Designing a nanobody against a Microbacterium RelE family toxin

This site on a type II toxin-antitoxin RelE family toxin from an unclassified Microbacterium mixes aromatic and aliphatic side chains with charged and polar ones, across both helices and strands. A binder has to cover the greasy groups without stranding their polar neighbours away from water or a hydrogen-bonding partner.

Target sequence: MNWVTSFADSAWRDFDGLPPKIAQAIVEFTVHTLPENPLRMSKPLLEDFEGLQSARRGDYRVLFYLEEPNQLIVVRARHRRDAYRPPAPGMN

Starting nanobody sequence: QVQLQESGGGLVQAGGSLRLSCAASGTTSSIYIMGWYRQAPGKERELVASIFSSGSTVYADSVKGRFTISRDNAKNTVYLQMNSLKPEDTAVYYCAVPLRYSDPYAPVYFYWGQGTQVTVSS

Structure prediction before any mutation:
């Protein structure tokens, strides 16, 4: 299955707070690598973050969800210290 | 209706220069990043350069010092000035721009142009 990556506005706001090279590396990961096998490359989150997956890229975490038919939607990209800080990003 | 209009590709001798342009029309006003990627035969698509809405830029190591990315926010256009071209720069170059699907609450989709061929002869 060929997943197609999209970015929510919340993810773009997170990118504004990251060093540009880190933000670009995360964009590359989510566009080229993660779609190959997103569930294998991530972990499901629970409770307040239920429905989201978390993928690791060094000290950074990328939160996303999958939506029919083939959409991979990135909603958060933050350093691990802040990645799971409530409130959870909207899945819309 | 959204369109990406790429131009500036072609055949050039090693050491020469080309300037690529990609104009986005029919789009929303919020463009967070604009960039150029390339794909050579048998290789994966790779970032060449990108420019954020803040003005910050990122370059692939292989093009630093030779390529310059810029944008004209009034025209929603990104440019790639490619100097000192080498045969290894031969590739299809793709413009990439995040665009919102018609609903203002929908995710921003990362749209790709059809690509423009750049061929650098030795």
């Amino acid at each position: 299955m060929n997943w197609v990556t999209s970015f929510a506005d919340s993810a773009w706001r997170d990118f504004d707070g990251l060093p540009p090279k880190i933000a670009q590396a995360i964009v590359e990961f989510t566009v080229h690598t993660l779609p190959e096998n997103p569930l294998r490359m991530s972990k499901p989150l629970l409770e307040d973050f239920e429905g989201l997956q978390s993928a690791r890229r060094g000290d950074y975490r990328v939160l996303f969800y999958l939506e029919e038919p083939n959409q991979l939607i990135v909603v958060r990209a933050r350093h691990r210290r802040d990645a799971y800080r409530p409130p959870a990003p909207g899945m819309n | 209706q959204v369109q990406l209009q790429e131009s500036g590709g072609g055949l050039v001798q090693a050491g020469g220069s080309l300037r690529l342009s990609c104009a986005a029309s029919g789009t929303t006003s919020s463009i967070y990043i604009m960039g150029w990627y390339r794909q050579a035969p048998g290789k994966e698509r790779e970032l060449v350069a990108s420019i954020f809405s803040s003005g910050s830029t990122v370059y692939a190591d292989s093009v630093k010092g030779r390529f310059t990315i810029s944008r004209d926010n009034a025209k929603n256009t990104v440019y790639l000035q490619m100097n000192s071209l080498k045969p290894e720069d031969t590739a299809v170059y793709y413009c990439a721009v995040p665009l919102r699907y018609s609903d203002p609450y929908a995710p921003v989709y990362f749209y790709w142009g059809q690509g423009t061929q750049v061929t650098v002869s030795s």

Every structure here, and every gain, loss or lack of change, is a computed estimate rather than a measurement. Numbering runs sequentially along each chain, not by an antibody scheme. Each trial makes substitutions in the best nanobody so far, the incumbent, and is compared with it.

1. In the binder's CDR3 loop, Pro98 rests against target Trp12. Is Pro98Lys worth pursuing for binding? Yes, it is predicted to bind better and becomes the incumbent. Lys98 meets target Phe7 and Val27 in a shifted pose, where binder Arg100 gains a salt bridge to target Asp16 and binder Val108 loses its backbone hydrogen bond to Phe7. Removing proline may let the loop settle more favorably.

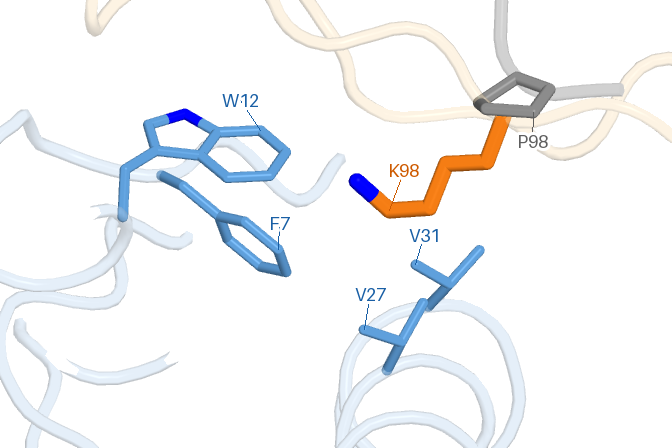
Pro98Lys near target Phe7, Trp12 and Val27, with the old binder laid onto the new pose, the old side chain gray, the new orange and target residues blue. Dashes in these pictures mark polar contacts in a single prediction; a bond that most other predictions lack is treated as absent in the text.

2. Binder Lys98 contacts target Phe7 and Val27, while binder Ser102 grazes target Asp9 and binder Pro107 lies against target Val4. Do Lys98Leu, Ser102Pro and Pro107Glu together gain or lose affinity? They gain a great deal of predicted affinity, and all are carried forward. Leu98 lightly touches target Trp12, Val27 and Val31, Pro102 has no steady contact, and Glu107 still meets Val4. An uncharged residue may suit the greasy patch at position 98, but no single substitution can be credited.

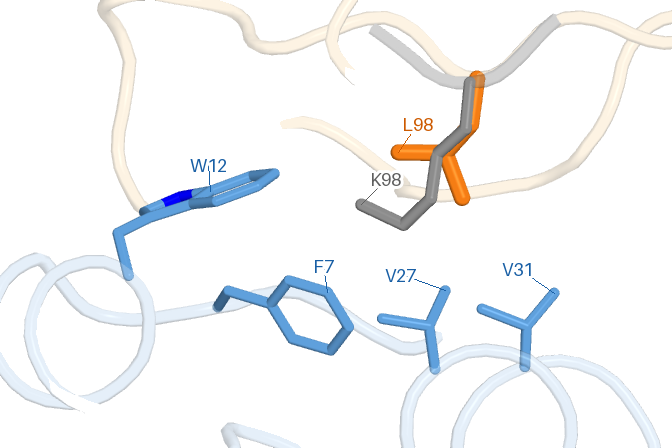
Lys98Leu beside target Phe7, Trp12, Val27 and Val31.

3. Binder Ile33 in CDR1, Arg100 and Glu107 contact target Val27, Trp12 and Val4, respectively. Which way does binding move with Ile33Pro, Arg100Gln and Glu107Thr? Steeply downward in the prediction, so the incumbent stays. Gln100 hydrogen-bonds to Trp12 and the target's Phe7 backbone, and Thr107 keeps Val4, but Pro33 only brushes target Gln24 and Val27. Losing isoleucine's packing is a plausible cause, though it is not isolated.

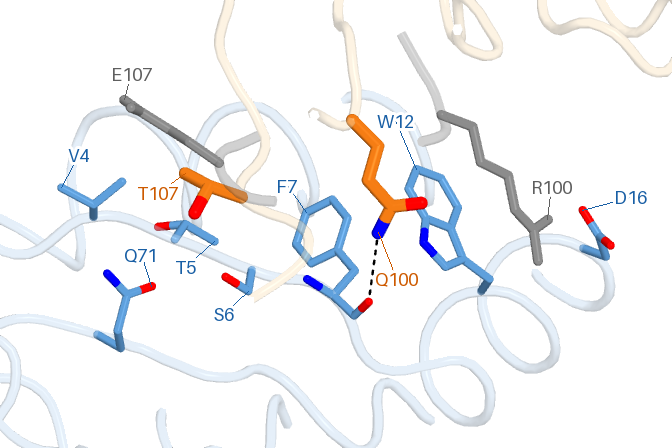
Glu107Thr and Arg100Gln near target Val4, Phe7, Trp12 and Asp16.

4. Binder Arg100 leans on target Trp12, while binder Thr57 (CDR2) and Tyr109 (CDR3) skim target Pro20 and Val31, respectively. Is combining Thr57Arg, Arg100Val and Tyr109Leu worthwhile? Not for predicted binding, which is about the same, so none is kept. Arg57 and Leu109 remain marginal and Val100 scarcely reaches Trp12. A new hydrogen bond from binder Tyr32 to target Asp16 may offset the lost packing.

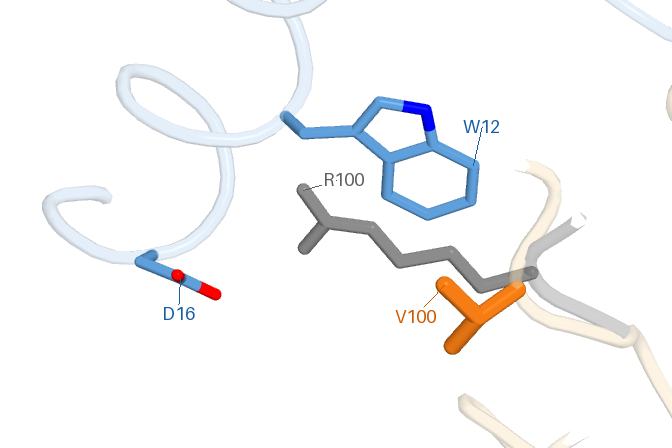
Arg100Val beside target Trp12 and Asp16.

5. In CDR2, Ser50 hydrogen-bonds to target Gln24. Does Ser50Asp gain or lose affinity? It loses predicted affinity and is dropped. Asp50 hardly touches Gln24, and the binder's framework Tyr37 loses both its hydrogen bond to Gln24 and its packing against target Glu28. A carboxylate probably disrupts a polar network that a small hydroxyl fits.

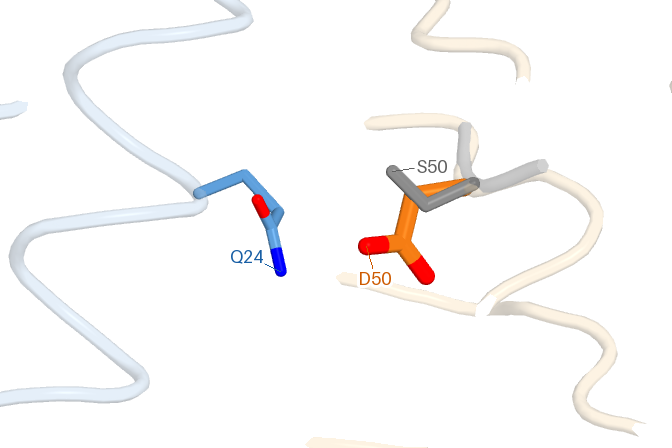
Ser50Asp beside target Gln24.

6. Binder Glu107 sits against Val4 on a target strand. In which direction does Glu107Pro move binding? In neither: modelled binding is about level, and glutamate stays. The restored proline also contacts Val4, suggesting that this contact needs no charge.

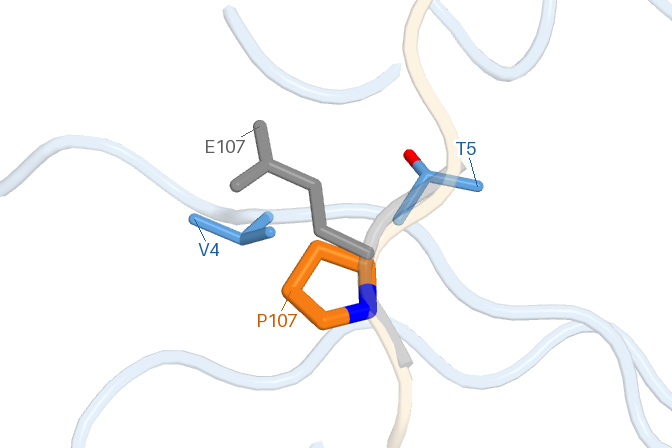
Glu107Pro beside target Val4 and Thr5.

7. The backbone of CDR3 Pro104 hydrogen-bonds to target Ser6. Is Pro104Phe worth pursuing? Not for binding, which is predicted to be essentially unchanged, so proline remains. Phe104 lies against target Ala8, Ile73 and Asn92, perhaps trading the hydrogen bond for packing of similar value.

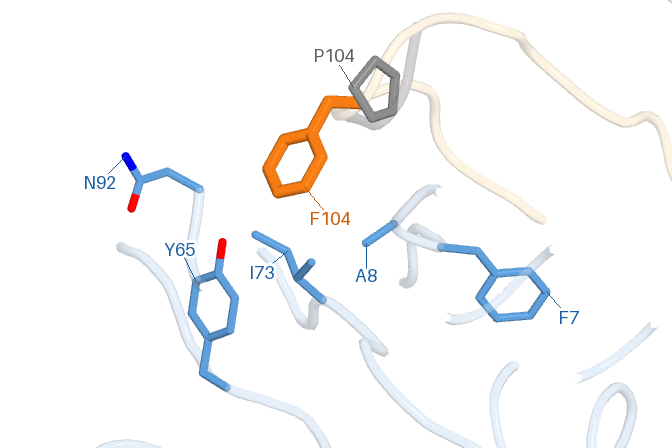
Pro104Phe near target Ala8, Ile73 and Asn92.

8. CDR3 Phe110 covers Val27, Glu28 and His32 on a target helix. Does Phe110Lys raise or lower affinity? It lowers computed affinity sharply and is discarded. Lys110 packs only against target Val31. A flexible, charged chain seems a poor replacement for a broad ring on this surface.

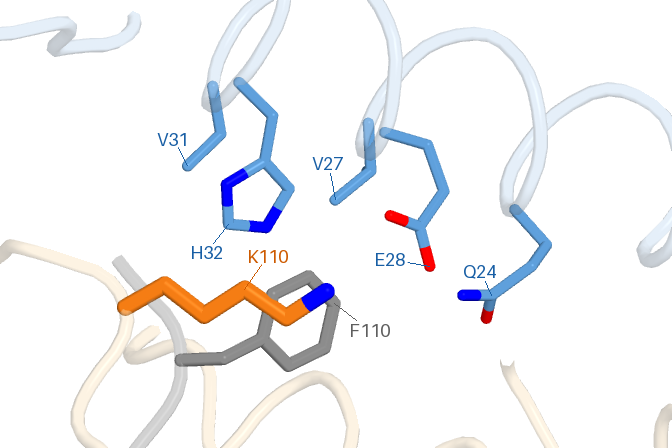
Phe110Lys near target Val27, Glu28, Val31 and His32.

9. CDR1 Tyr32 rests on target Trp12. Which way does Tyr32Lys take binding? Far downward in the model, so tyrosine stays. Lys32 still contacts Trp12, but binder Phe52 and Val108 lose their packing against target Pro20 and Ser6, respectively. Although other contacts appear, including a salt bridge from binder Arg100 to target Asp9, they apparently cannot replace an aromatic partner for the tryptophan.

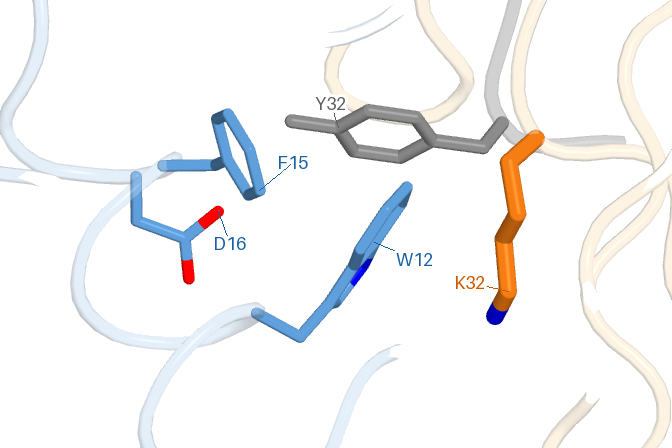
Tyr32Lys beside target Trp12, Phe15 and Asp16.

10. Binder Tyr109 only grazes target Val31. Is Tyr109Arg worth pursuing? Yes, it is predicted to bind better and becomes the incumbent. Arg109 is just as peripheral, but binder Leu98 now packs against target Val27, and binder Val108 against Val31. The benefit may be indirect, since arginine's own contacts do not explain it.

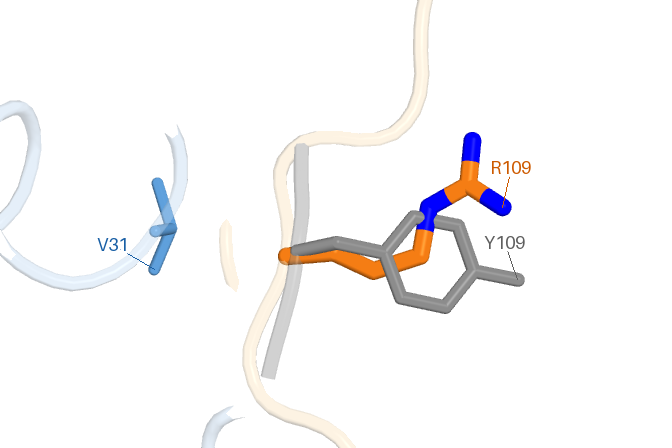
Tyr109Arg beside target Val31.

11. Binder Tyr32 contacts target Trp12 and hydrogen-bonds to the target's Phe15 backbone. Binder Tyr101 brushes Trp12, and binder Phe110 spans target Val27, Glu28, Val31 and His32. Do Tyr32Lys, Tyr101Ile and Phe110His together gain or lose affinity? They lose heavily in the prediction, and none is kept. Lys32 retains only Trp12, Ile101 has no stable contact, and His110 keeps only His32, adding a hydrogen bond to it. The binder's salt bridge to target Asp16 also disappears. Tyr32Lys was damaging alone and probably contributes, but the others' shares are unknown.

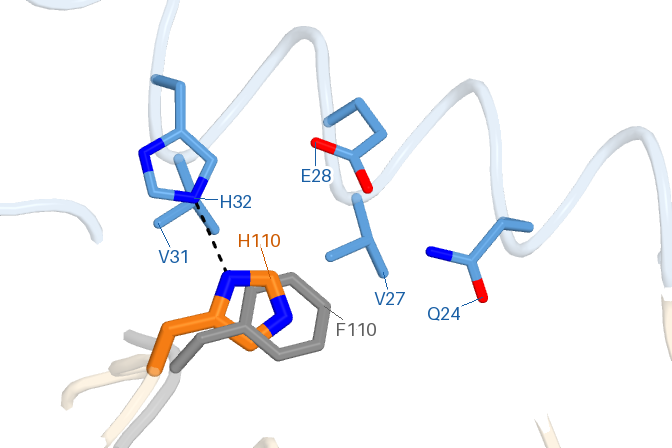
Phe110His near target Val27, Glu28, Val31 and His32.

12. Binder Phe110 still spans those four helical residues. In which direction does Phe110Val move binding? Downward: predicted binding weakens, and the incumbent stands. Val110 just reaches target Val31 and His32, and binder Val108 loses its hold on Val31. Hydrophobicity without the ring's reach appears insufficient.

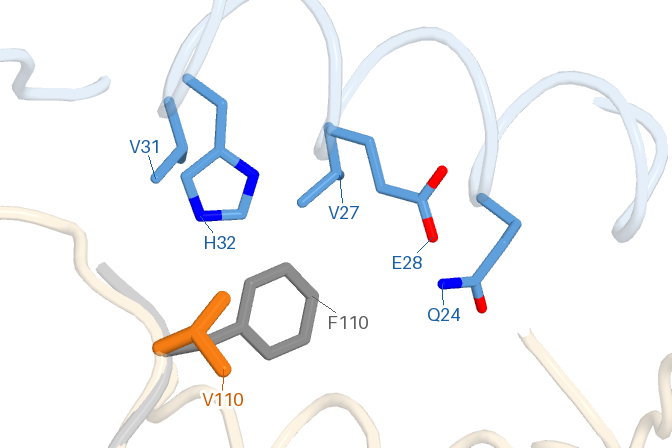
Phe110Val near target Val27, Glu28, Val31 and His32.

13. CDR3 Tyr101 makes glancing contact with target Trp12. Is Tyr101Val worth taking further? Not for computed binding, which stays about the same, so it is set aside. Val101 hydrogen-bonds to Trp12 through its backbone, while binder Val108 loses its packing against target Val31. This tyrosine ring seems to contribute little.

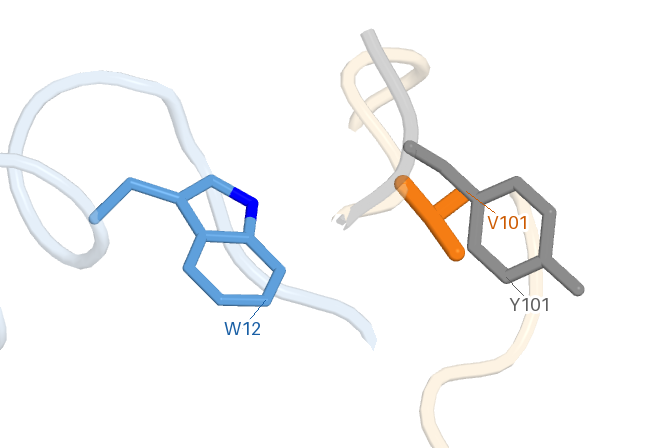
Tyr101Val beside target Trp12.

14. Binder Phe110 lies across target Val27, Glu28, Val31 and His32. Does Phe110Pro gain or lose affinity? It is expected to lose affinity and is not kept. Pro110 contacts only His32, and binder Ile33 comes away from Val27. Proline's compact ring probably covers too little of the helix.

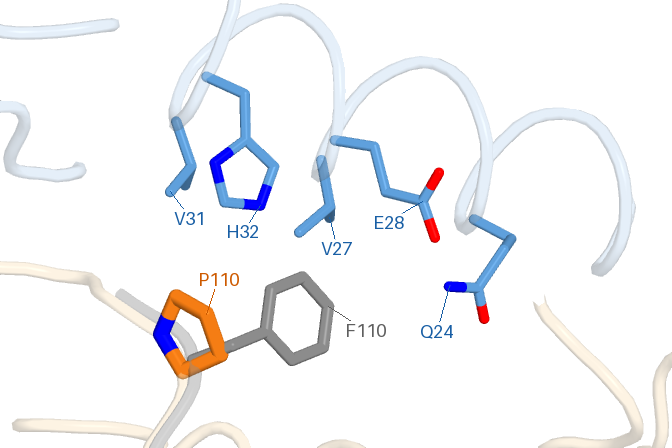
Phe110Pro near target Val27, Glu28, Val31 and His32.

15. CDR3 Tyr105 hydrogen-bonds to target Glu67 and packs against it and target Gln71, Ile73 and Asn92. Which way does Tyr105Leu shift binding? Neither way appreciably in the model, and tyrosine is retained. Leu105 merely skims target Ser6, Gln71 and Ile73. The lost contacts would suggest a penalty, so they may be worth less than they look.

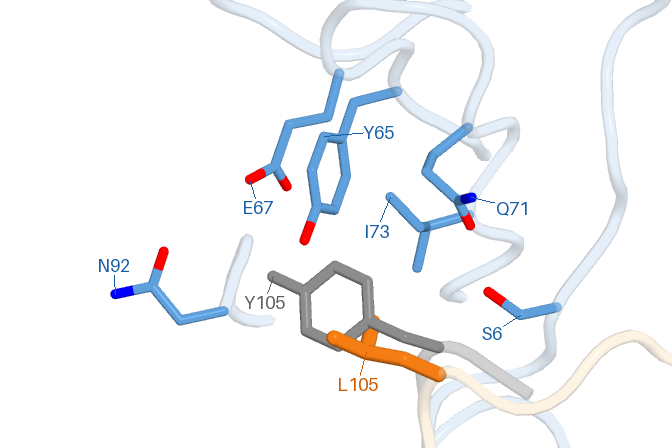
Tyr105Leu near target Glu67, Gln71, Ile73 and Asn92.

16. Binder Arg100 lies against target Trp12 and forms a salt bridge with target Asp16. Is Arg100His worth pursuing? Not for binding, as the prediction is about unchanged, and arginine stays. His100 keeps the Trp12 packing without the salt bridge. Binder Tyr32 gains a hydrogen bond to Asp16 and binder Leu98 shifts toward Trp12, which may compensate.

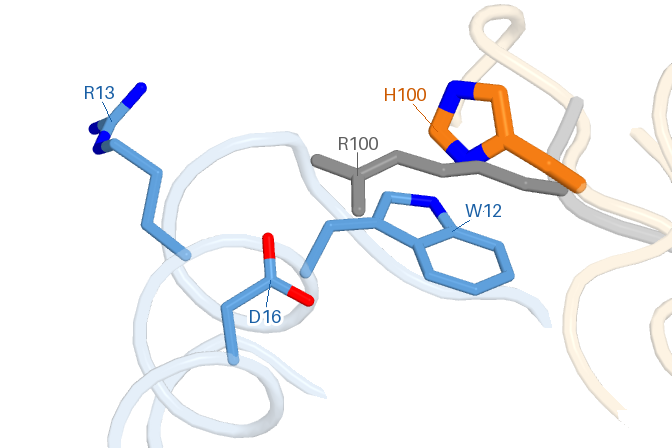
Arg100His beside target Trp12, Arg13 and Asp16.

The best design is the incumbent from trial 10, which differs from the start by Pro98Leu, Ser102Pro, Pro107Glu and Tyr109Arg. It is predicted to bind far better than the starting nanobody, with a confidently modelled interface.

Final sequence: QVQLQESGGGLVQAGGSLRLSCAASGTTSSIYIMGWYRQAPGKERELVASIFSSGSTVYADSVKGRFTISRDNAKNTVYLQMNSLKPEDTAVYYCAVLLRYPDPYAEVRFYWGQGTQVTVSS

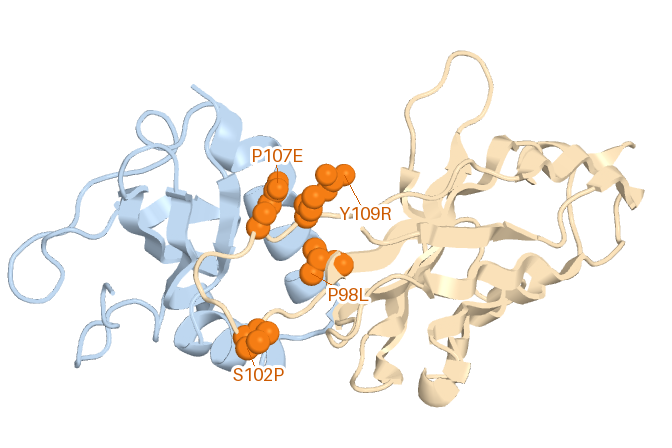
The final complex, with the target pale blue, the binder pale orange and side chains that differ from the start as orange spheres.

The predictions favor two aromatic anchors on the binder: Phe110 across target Val27, Glu28, Val31 and His32, and Tyr32 against target Trp12. They also favor small, neutral Ser50, which joins binder Tyr37 in hydrogen-bonding to target Gln24. In the best model, binder Ile33 and Leu98 give Val27 aliphatic cover, binder Phe52 covers target Pro20 and Ala23, and binder Val108 pairs backbones with target Thr5. Arginine is preferred to tyrosine at binder position 109, apparently indirectly.

Binder positions 100, 101, 104, 105 and 107 each tolerate at least one quite different side chain. The predictions argue against proline at 98, lysine at 32, aspartate at 50, and smaller or charged replacements for the ring at 110.